Reading the interface of a nanobody designed against RsfS

The starting design is a nanobody (VHH) of 125 residues, modelled against the ribosomal silencing factor RsfS from Candidatus Edwardsbacteria. Nothing here is measured in a lab: both the structures and the effect of each edit are computer predictions.

Target sequence: MVSPGQQLAREIAHLTLNKKAFDVTVLDVRGLSTAADFFVIASGATDIQIRAIRRAIEEGLQPKGIKALHIEGEKTASWLLMDYVDVVVHIMQPRVRDYYNLEALWGDAPREEVKD

Starting design: QVQLQESGGGTVQPGGSLKLSCSAAPESFPRLVQVGWFRQAPGQEREFVAGILLPVGYTYYADSVKGRFTISRDNAMNAVYLQMNSVKAEDTAVYYCAAPEKVVDAGSVEGYAYWGQGTQVTVSS

In silico complex, binder last:
């Protein structure tokens, strides 16, 4: 059974692909993290692409009335975070993603690679 | 080799406000990836209060303090702040700031390697 949070995370993941995000992963962190139920982690090669991915998510969710509670990291866009309460989205340049290695922290979490 | 120093503790009336500061040396602070505030009342375990993921500026809060406390940072001052509003008697504790060597789950005490000495907050009528 797919929860509303899981459905939202998958929808966001697919929206990132519209702007050629890569290595798009959904982590199910229910019971492992106090911050969210799901993380969506995606890569963009440049700050310009990361900002485009962010806009694609916002535009895709706007018709449903879904708005981020917080968006962080917009100025530099090497790591941009969108907080949808149950779902937290991380859009990162590959160098930044590898350095901070967030996925290893929740290595036991069920995960889904999302592709076109 | 990160030394953290808390300040700003003291006595405050219920419903009042207090601002805590966590600072580090100018050569250490820019290397921090995460800062957490924890608190410990006598006879209790240390409990998570609030945290900040510094590279992106994302903040975390324990349910007991959401809406009342705000964590923020000031890179110019090499400091992280905890603004405590609408304080309650149950907020009485020694408050510690802490930092891990790498990103950790915000509420996991065991993941934090560096701890300050603590600052006392007392909420009393």
């Amino acid at each position: 059974m797919v929860s509303p949070g899981q459905q939202l995370a998958r929808e966001i993941a697919h929206l990132t692909l519209n702007k050629k995000a890569f290595d798009v992963t959904v982590l199910d962190v229910r019971g492992l993290s106090t911050a969210a139920d799901f993380f969506v982690i995606a890569s963009g090669a440049t700050d310009i692409q990361i900002r485009a991915i962010r806009r694609a998510i916002e535009e895709g969710l706007q018709p449903k009335g879904i708005k981020a509670l917080h968006i962080e990291g917009e100025k530099t866009a090497s790591w941009l975070l969108m907080d949808y309460v149950d779902v937290v989205v991380h859009i990162m340049q590959p160098r930044v993603r590898d350095y901070y290695n967030l996925e290893a922290l929740w290595g036991d979490a069920p995960r889904e690679e999302v592709k076109d | 080799q990160v030394q953290l120093q808390e300040s700003g503790g003291g006595t405050v009336q219920p419903g009042g406000s207090l601002k805590l500061s966590c600072s580090a040396a100018p050569e250490s602070f820019p290397r921090l990836v995460q800062v957490g505030w924890f608190r410990q009342a006598p006879g209790q375990e240390r409990e998570f209060v609030a945290g900040i993921l510094l590279p992106v500026g994302y903040t975390y809060y324990a349910d007991s303090v959401k809406g009342r406390f705000t964590i923020s940072r000031d890179n110019a001052m090499n400091a992280v702040y905890l603004q405590m509003n609408s304080v309650k008697a149950e907020d009485t504790a020694v408050y510690y700031c802490a930092a891990p060597e790498k990103v950790v789950d915000a509420g996991s005490v065991e993941g934090y390697a560096y701890w300050g000495q603590g600052t006392q907050v007392t909420v009393s009528s």

Numbering runs sequentially along each chain and follows no antibody scheme. The binder rests mostly on its CDR2 loop. Its Leu53 and Pro55 lie against target Trp79, and its Val56 meets target Glu72, Trp79 and Leu81, all strand residues. Binder Tyr58 packs against target Leu81 and Asp83, hydrogen bonding to the latter, while binder Tyr60 touches Ala35 in a target loop. On the helical part of the site, binder Val33 and Pro55 contact target Tyr100, and binder Val103 reaches target Leu102. This design is the current lead until a mutant improves on it.

What happens with Leu53Phe/Tyr60Lys/Val103Ile, which replaces the binder residues touching target Trp79, Ala35 and Leu102, respectively?

Result: The modelled interaction gets much weaker, and the binder can no longer be placed reliably. A rigid ring might crowd target Trp79, or a charged lysine might suit target Ala35 poorly, but the three edits cannot be judged separately.

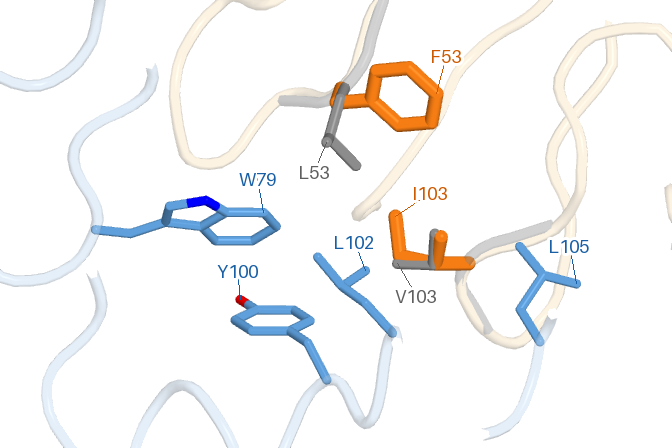
Val103Ile and Leu53Phe are overlaid on the earlier pose near target Trp79, Tyr100, Leu102 and Leu105, with old side chains gray, new ones orange and target residues blue. Dashes in these pictures mark polar contacts in a single prediction; a bond that most other predictions lack is treated as absent in the text.

Binder Val56 sits against target Glu72, Trp79 and Leu81. How does Val56Ala fare?

Result: This mutant is predicted to bind far more weakly, with no dependable pose. Alanine lacks valine's two branching methyl groups, so it probably leaves the nonpolar surface of target Trp79 and Leu81 poorly covered.

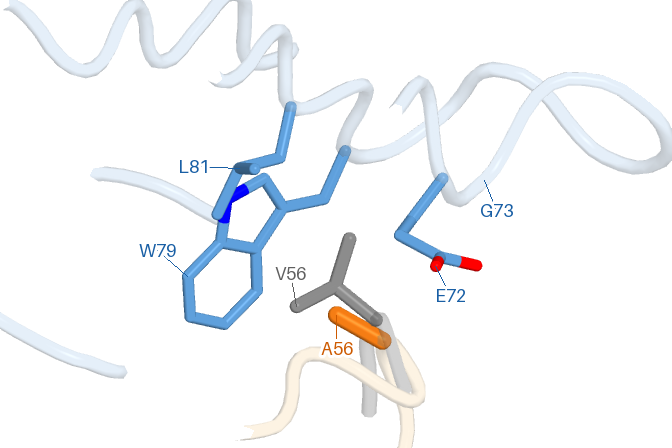
Val56Ala is superimposed on the earlier pose beside target Glu72, Gly73, Trp79 and Leu81.

What is the effect of Val56Leu/Val103Tyr/Ala106Pro? Besides the same CDR2 valine, it changes two binder residues in CDR3: Val103, which touches target Leu102, and Ala106, which makes no consistent contact.

Result: The combination is expected to help, and it becomes the current lead. Binder Leu56 keeps target Trp79 and Leu81 but gives up Glu72, and binder Tyr103 spans target Leu102 and Leu105. The new Pro106 meets target Ala35, while the binder's unedited Asp105 now lies against target Trp106. Broader nonpolar packing and a loop stiffened by proline are plausible reasons, though no single edit can take the credit.

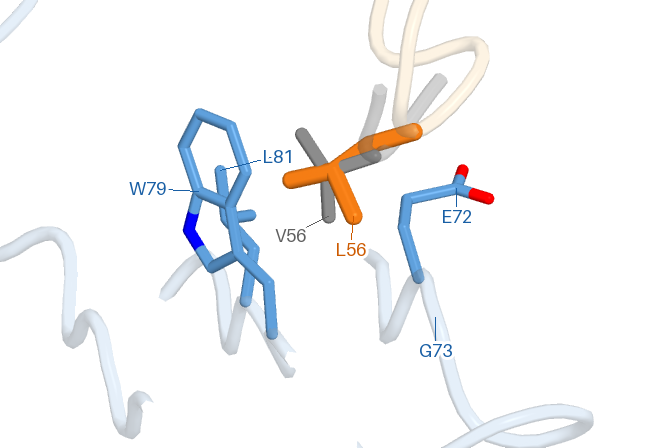
Val56Leu is shown with target Glu72, Gly73, Trp79 and Leu81.

Binder Gln34, in CDR1, has no regular partner on the target. What does Gln34Ser do?

Result: The edit is predicted to be severely damaging, and the position of the binder becomes uncertain. Target contacts do not explain this. The glutamine may support the binder's own loops in a way that the shorter serine cannot.

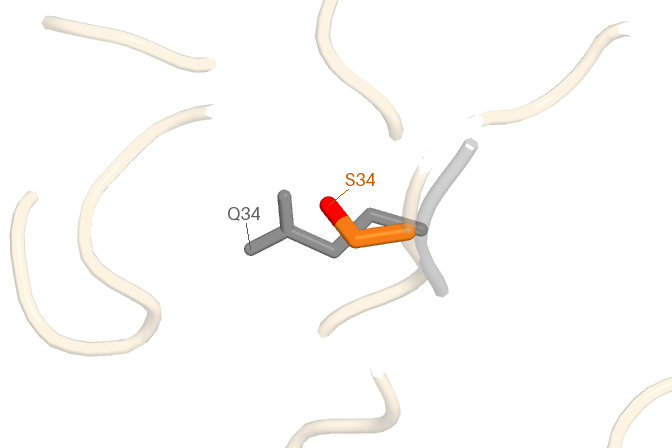
Gln34Ser is shown, with no target residue near enough to draw.

How does the current lead respond to Ser108Leu, at a CDR3 serine that makes no lasting contact with the target?

Result: The modelled interaction gets weaker, and the edit is not kept. The leucine finds no steady partner either, so in this setting it may add exposed nonpolar surface with nothing gained in return.

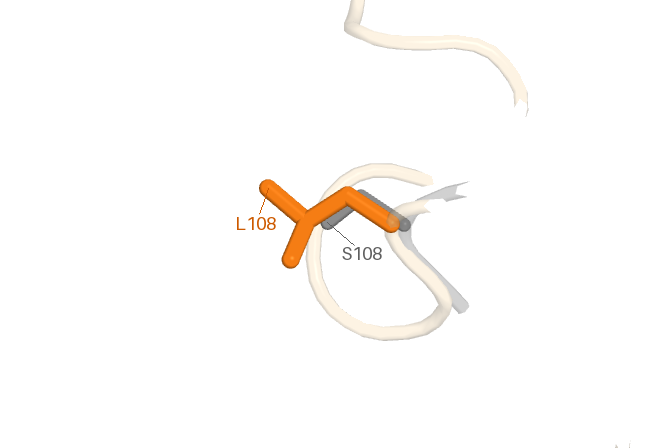
Ser108Leu appears without any target residue in drawing range.

Neither Pro30 nor Gln34 in the binder's CDR1 consistently touches the target. What follows from Pro30Ser/Gln34Ser?

Result: The pair is expected to hurt badly, and no trustworthy pose emerges. Gln34Ser alone has a similar effect, so this mutant says little about Pro30Ser, except that it offers no rescue.

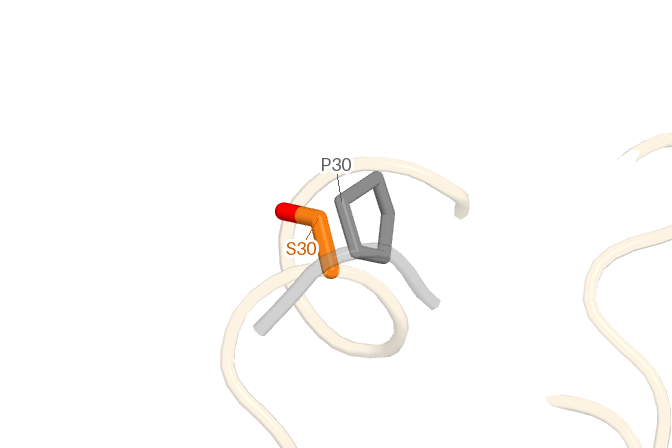
Pro30Ser is seen close up, with the target too distant to draw.

What about Pro30Ser/Ser108Leu/Glu110Gly, where none of the three original binder residues has a stable target contact?

Result: This mutant is predicted to bind more weakly than the current lead, and the replacements make no stable contacts either. Ser108Leu could account for the loss by itself. Removing a proline and adding a glycine might also loosen the loops.

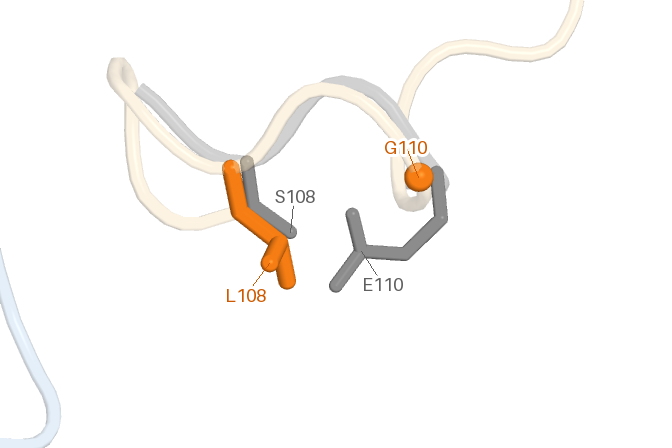
Ser108Leu and Glu110Gly are shown, with no target residue close enough to include.

Binder Pro100 lies near the start of CDR3, without a steady hold on the target. How does Pro100Ser turn out?

Result: The edit is predicted to be advantageous and joins the current lead. Serine also lacks a regular target partner, so the contacts offer no explanation. Releasing proline's backbone constraint may let CDR3 settle into a more suitable shape.

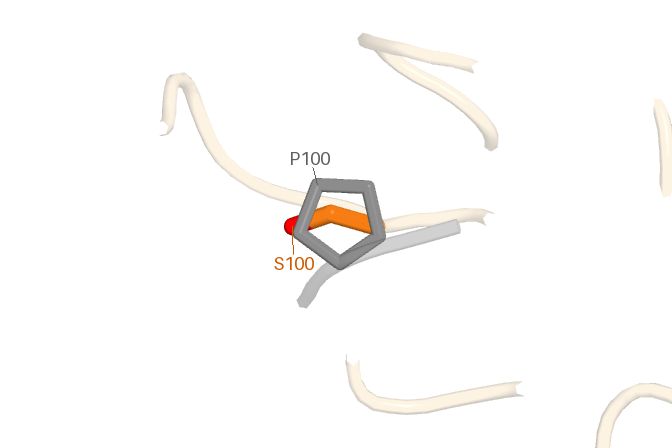
Pro100Ser is pictured with no target residue in range.

Binder Tyr60 rests on target Ala35, while binder Ser108 still has no consistent contact. What does Tyr60Asn/Ser108Leu do?

Result: The modelled interaction gets stronger, and both edits are carried forward. Binder Asn60 only grazes target Ala35, but binder Leu108 now packs against target Thr34. Since Ser108Leu alone is unfavorable in the earlier lead, its effect seems to depend on its surroundings. The binder's Ser100 or smaller Asn60 may let the leucine reach the target, or Tyr60Asn may supply the gain itself.

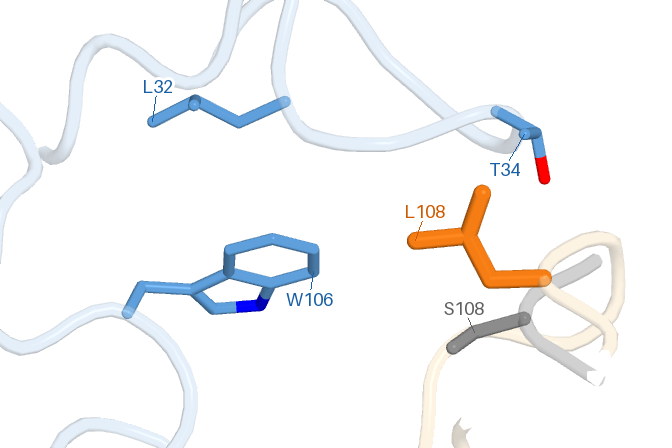
Ser108Leu is shown with target Leu32, Thr34 and Trp106.

In the current lead, binder Asp105 hydrogen bonds to target Ser33 and Thr34, including the Thr34 backbone, and packs against both residues and target Trp106. What is the effect of Asp105Lys?

Result: The edit is expected to hurt greatly, leaving no credible placement of the binder. Aspartate's short carboxylate can accept hydrogen bonds from hydroxyl groups and backbone amides. Lysine is long, positive and a donor, so it probably cannot reproduce that arrangement.

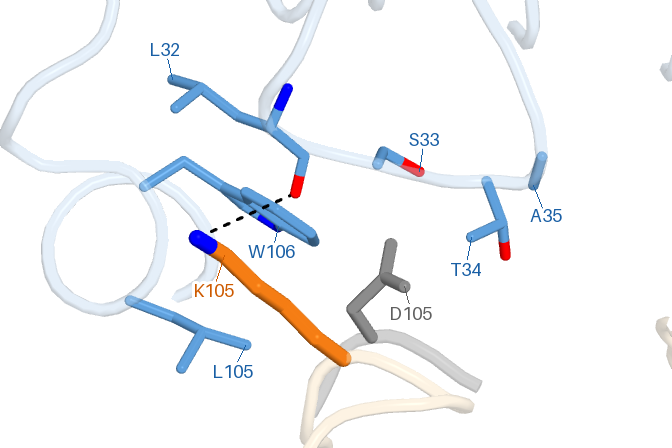
Asp105Lys is shown among target Leu32, Ser33, Thr34, Ala35, Leu105 and Trp106.

How does Leu56Val/Asp105Ala fare, given that binder Leu56 covers target Trp79 and Leu81, and binder Asp105 bonds to target Ser33 and Thr34?

Result: The mutant is predicted to bind much more weakly, and its pose is unresolved. Valine at binder position 56 is compatible with the starting pose, so suspicion falls mainly on the alanine, whose side chain cannot hydrogen bond. The pairing leaves that unproven.

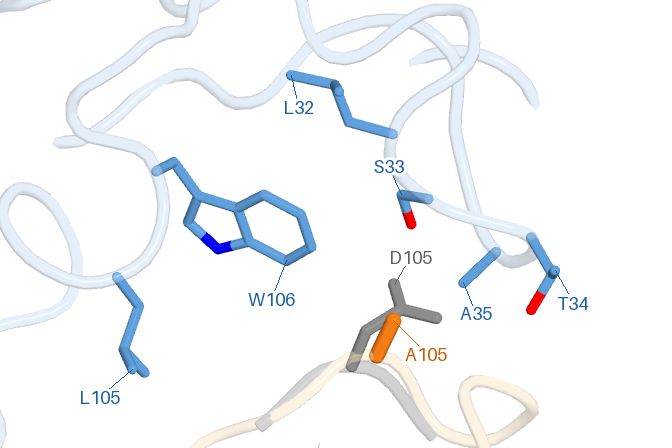
Asp105Ala appears beside target Leu32, Ser33, Thr34, Ala35, Leu105 and Trp106.

What if the same two binder residues, one on the target's strands and one on its loop, are changed by Leu56Ser/Asp105Leu?

Result: This is predicted to be highly damaging, again without a reliable pose. Serine puts a small polar group where nonpolar bulk seems useful, and leucine resembles aspartate in shape but lacks its hydrogen bond acceptors. Either edit, or both, could be responsible.

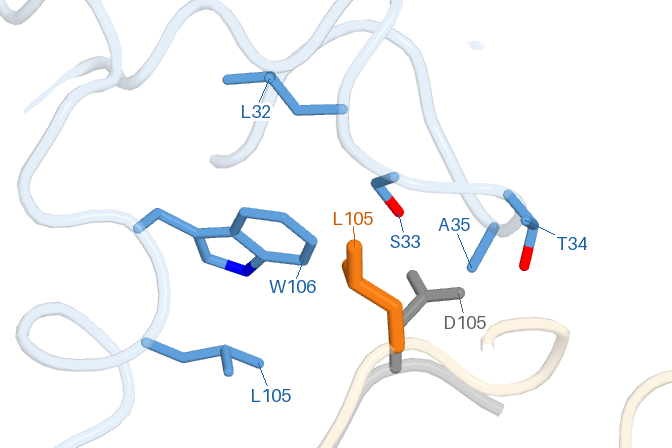
Asp105Leu is laid onto the earlier pose near target Ser33, Thr34, Trp106 and their neighbors.

Binder Tyr58 now lies against target Glu72, Leu81 and Asp83, with a hydrogen bond to Asp83. What does Tyr58Trp change?

Result: The edit is predicted to be tolerated, with about the same performance, and the current lead keeps its tyrosine. Tryptophan retains those contacts and adds target Ala35 and Val88. Its ring NH can donate a hydrogen bond much as tyrosine's hydroxyl does, which likely explains the even exchange. The extra contacts bring no clear benefit.

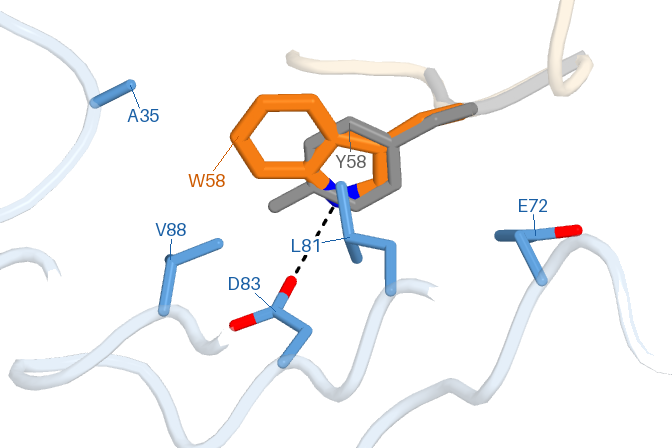
Tyr58Trp is shown with target Ala35, Glu72, Leu81, Asp83 and Val88.

Binder Pro106 touches target Ala35. What happens with Pro106Tyr?

Result: The modelled interaction gets weaker, although tyrosine still contacts target Ala35. Proline's compact shape or its restraint on the backbone may matter here, immediately beside binder Asp105.

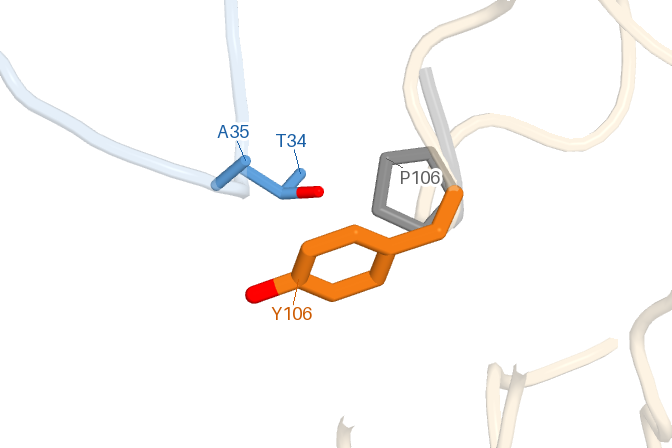
Pro106Tyr is drawn next to target Thr34 and Ala35.

In CDR1, binder Val33 leans on target Tyr100. How does Val33Glu fare?

Result: This mutant is predicted to bind far more weakly. Glutamate still touches target Tyr100, and binder Tyr103 gains target Trp106. However, binder Pro55 loses its packing with target Trp79, and binder Asp105 and Leu108 lose theirs with target Thr34. A charge placed against an aromatic ring probably fits poorly and shifts the wider interface.

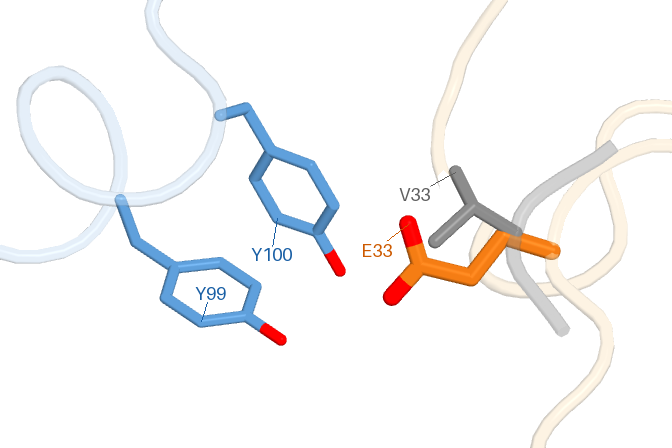
Val33Glu is shown beside target Tyr99 and Tyr100.

What comes of Pro55Tyr/Tyr58Trp/Pro106Tyr? Binder Pro55 contacts target Trp79 and Tyr100, binder Tyr58 contacts target Glu72, Leu81 and Asp83, and binder Pro106 contacts target Ala35.

Result: The trio is expected to hurt severely, and no convincing pose is found. Separately, Tyr58Trp is neutral and Pro106Tyr causes a smaller loss. This suggests that tyrosine is too bulky for binder position 55, although the three large rings may also interfere in combination.

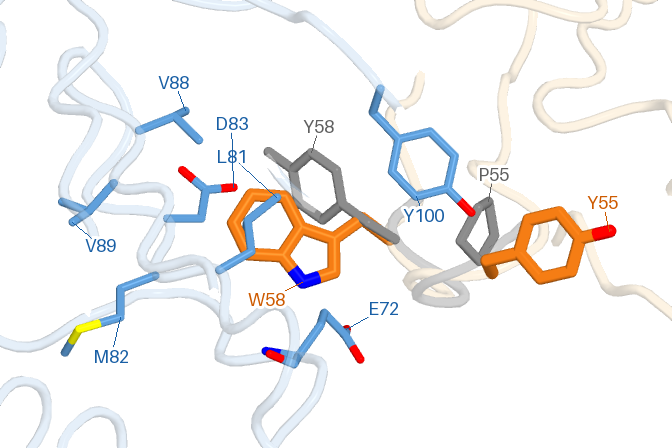
Tyr58Trp and Pro55Tyr are overlaid on the earlier pose, with target residues including Glu72, Leu81, Asp83, Val88 and Tyr100.

The best design overall carries Val56Leu/Tyr60Asn/Pro100Ser/Val103Tyr/Ala106Pro/Ser108Leu. It is predicted to bind much more tightly than the starting design, and its interface is modelled with confidence.

Final design: QVQLQESGGGTVQPGGSLKLSCSAAPESFPRLVQVGWFRQAPGQEREFVAGILLPLGYTNYADSVKGRFTISRDNAMNAVYLQMNSVKAEDTAVYYCAASEKYVDPGLVEGYAYWGQGTQVTVSS

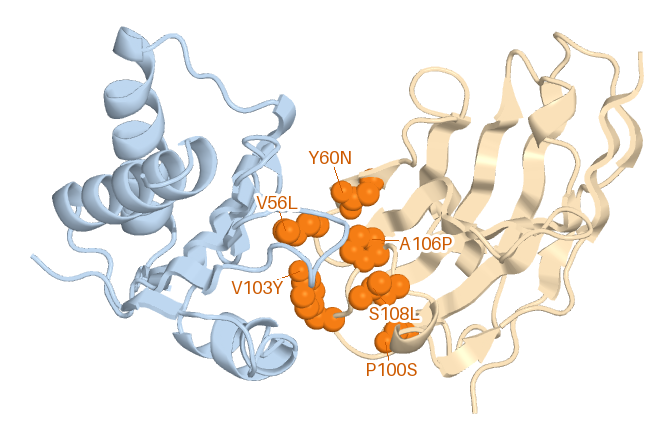
The whole final complex shows the target in pale blue and the binder in pale orange, with side chains that differ from the start as orange spheres.

Against this target, the predictions favor compact nonpolar side chains over target Trp79, Leu81 and Tyr100, supplied by binder Val33, Leu53, Pro55 and Leu56. Binder position 58 suits an aromatic hydrogen bond donor for target Asp83, either tyrosine or tryptophan. In CDR3, they favor Asp105 bonding to target Ser33 and Thr34, supported by a backbone hydrogen bond from binder Gly107 to target Thr34 and by binder Pro106 on target Ala35. Binder Tyr103 across target Leu102 and Leu105, and binder Leu108 on target Thr34, also belong to the favored interface, though each is advantageous only as part of a tested combination.

Away from the direct contacts, the predictions favor keeping binder Gln34 and having serine in place of proline at binder position 100. They argue against a negative charge at binder position 33, a very small side chain at 56, tyrosine at 106 and probably at 55, and replacements at 105 that give up aspartate's hydrogen bonds to the target loop.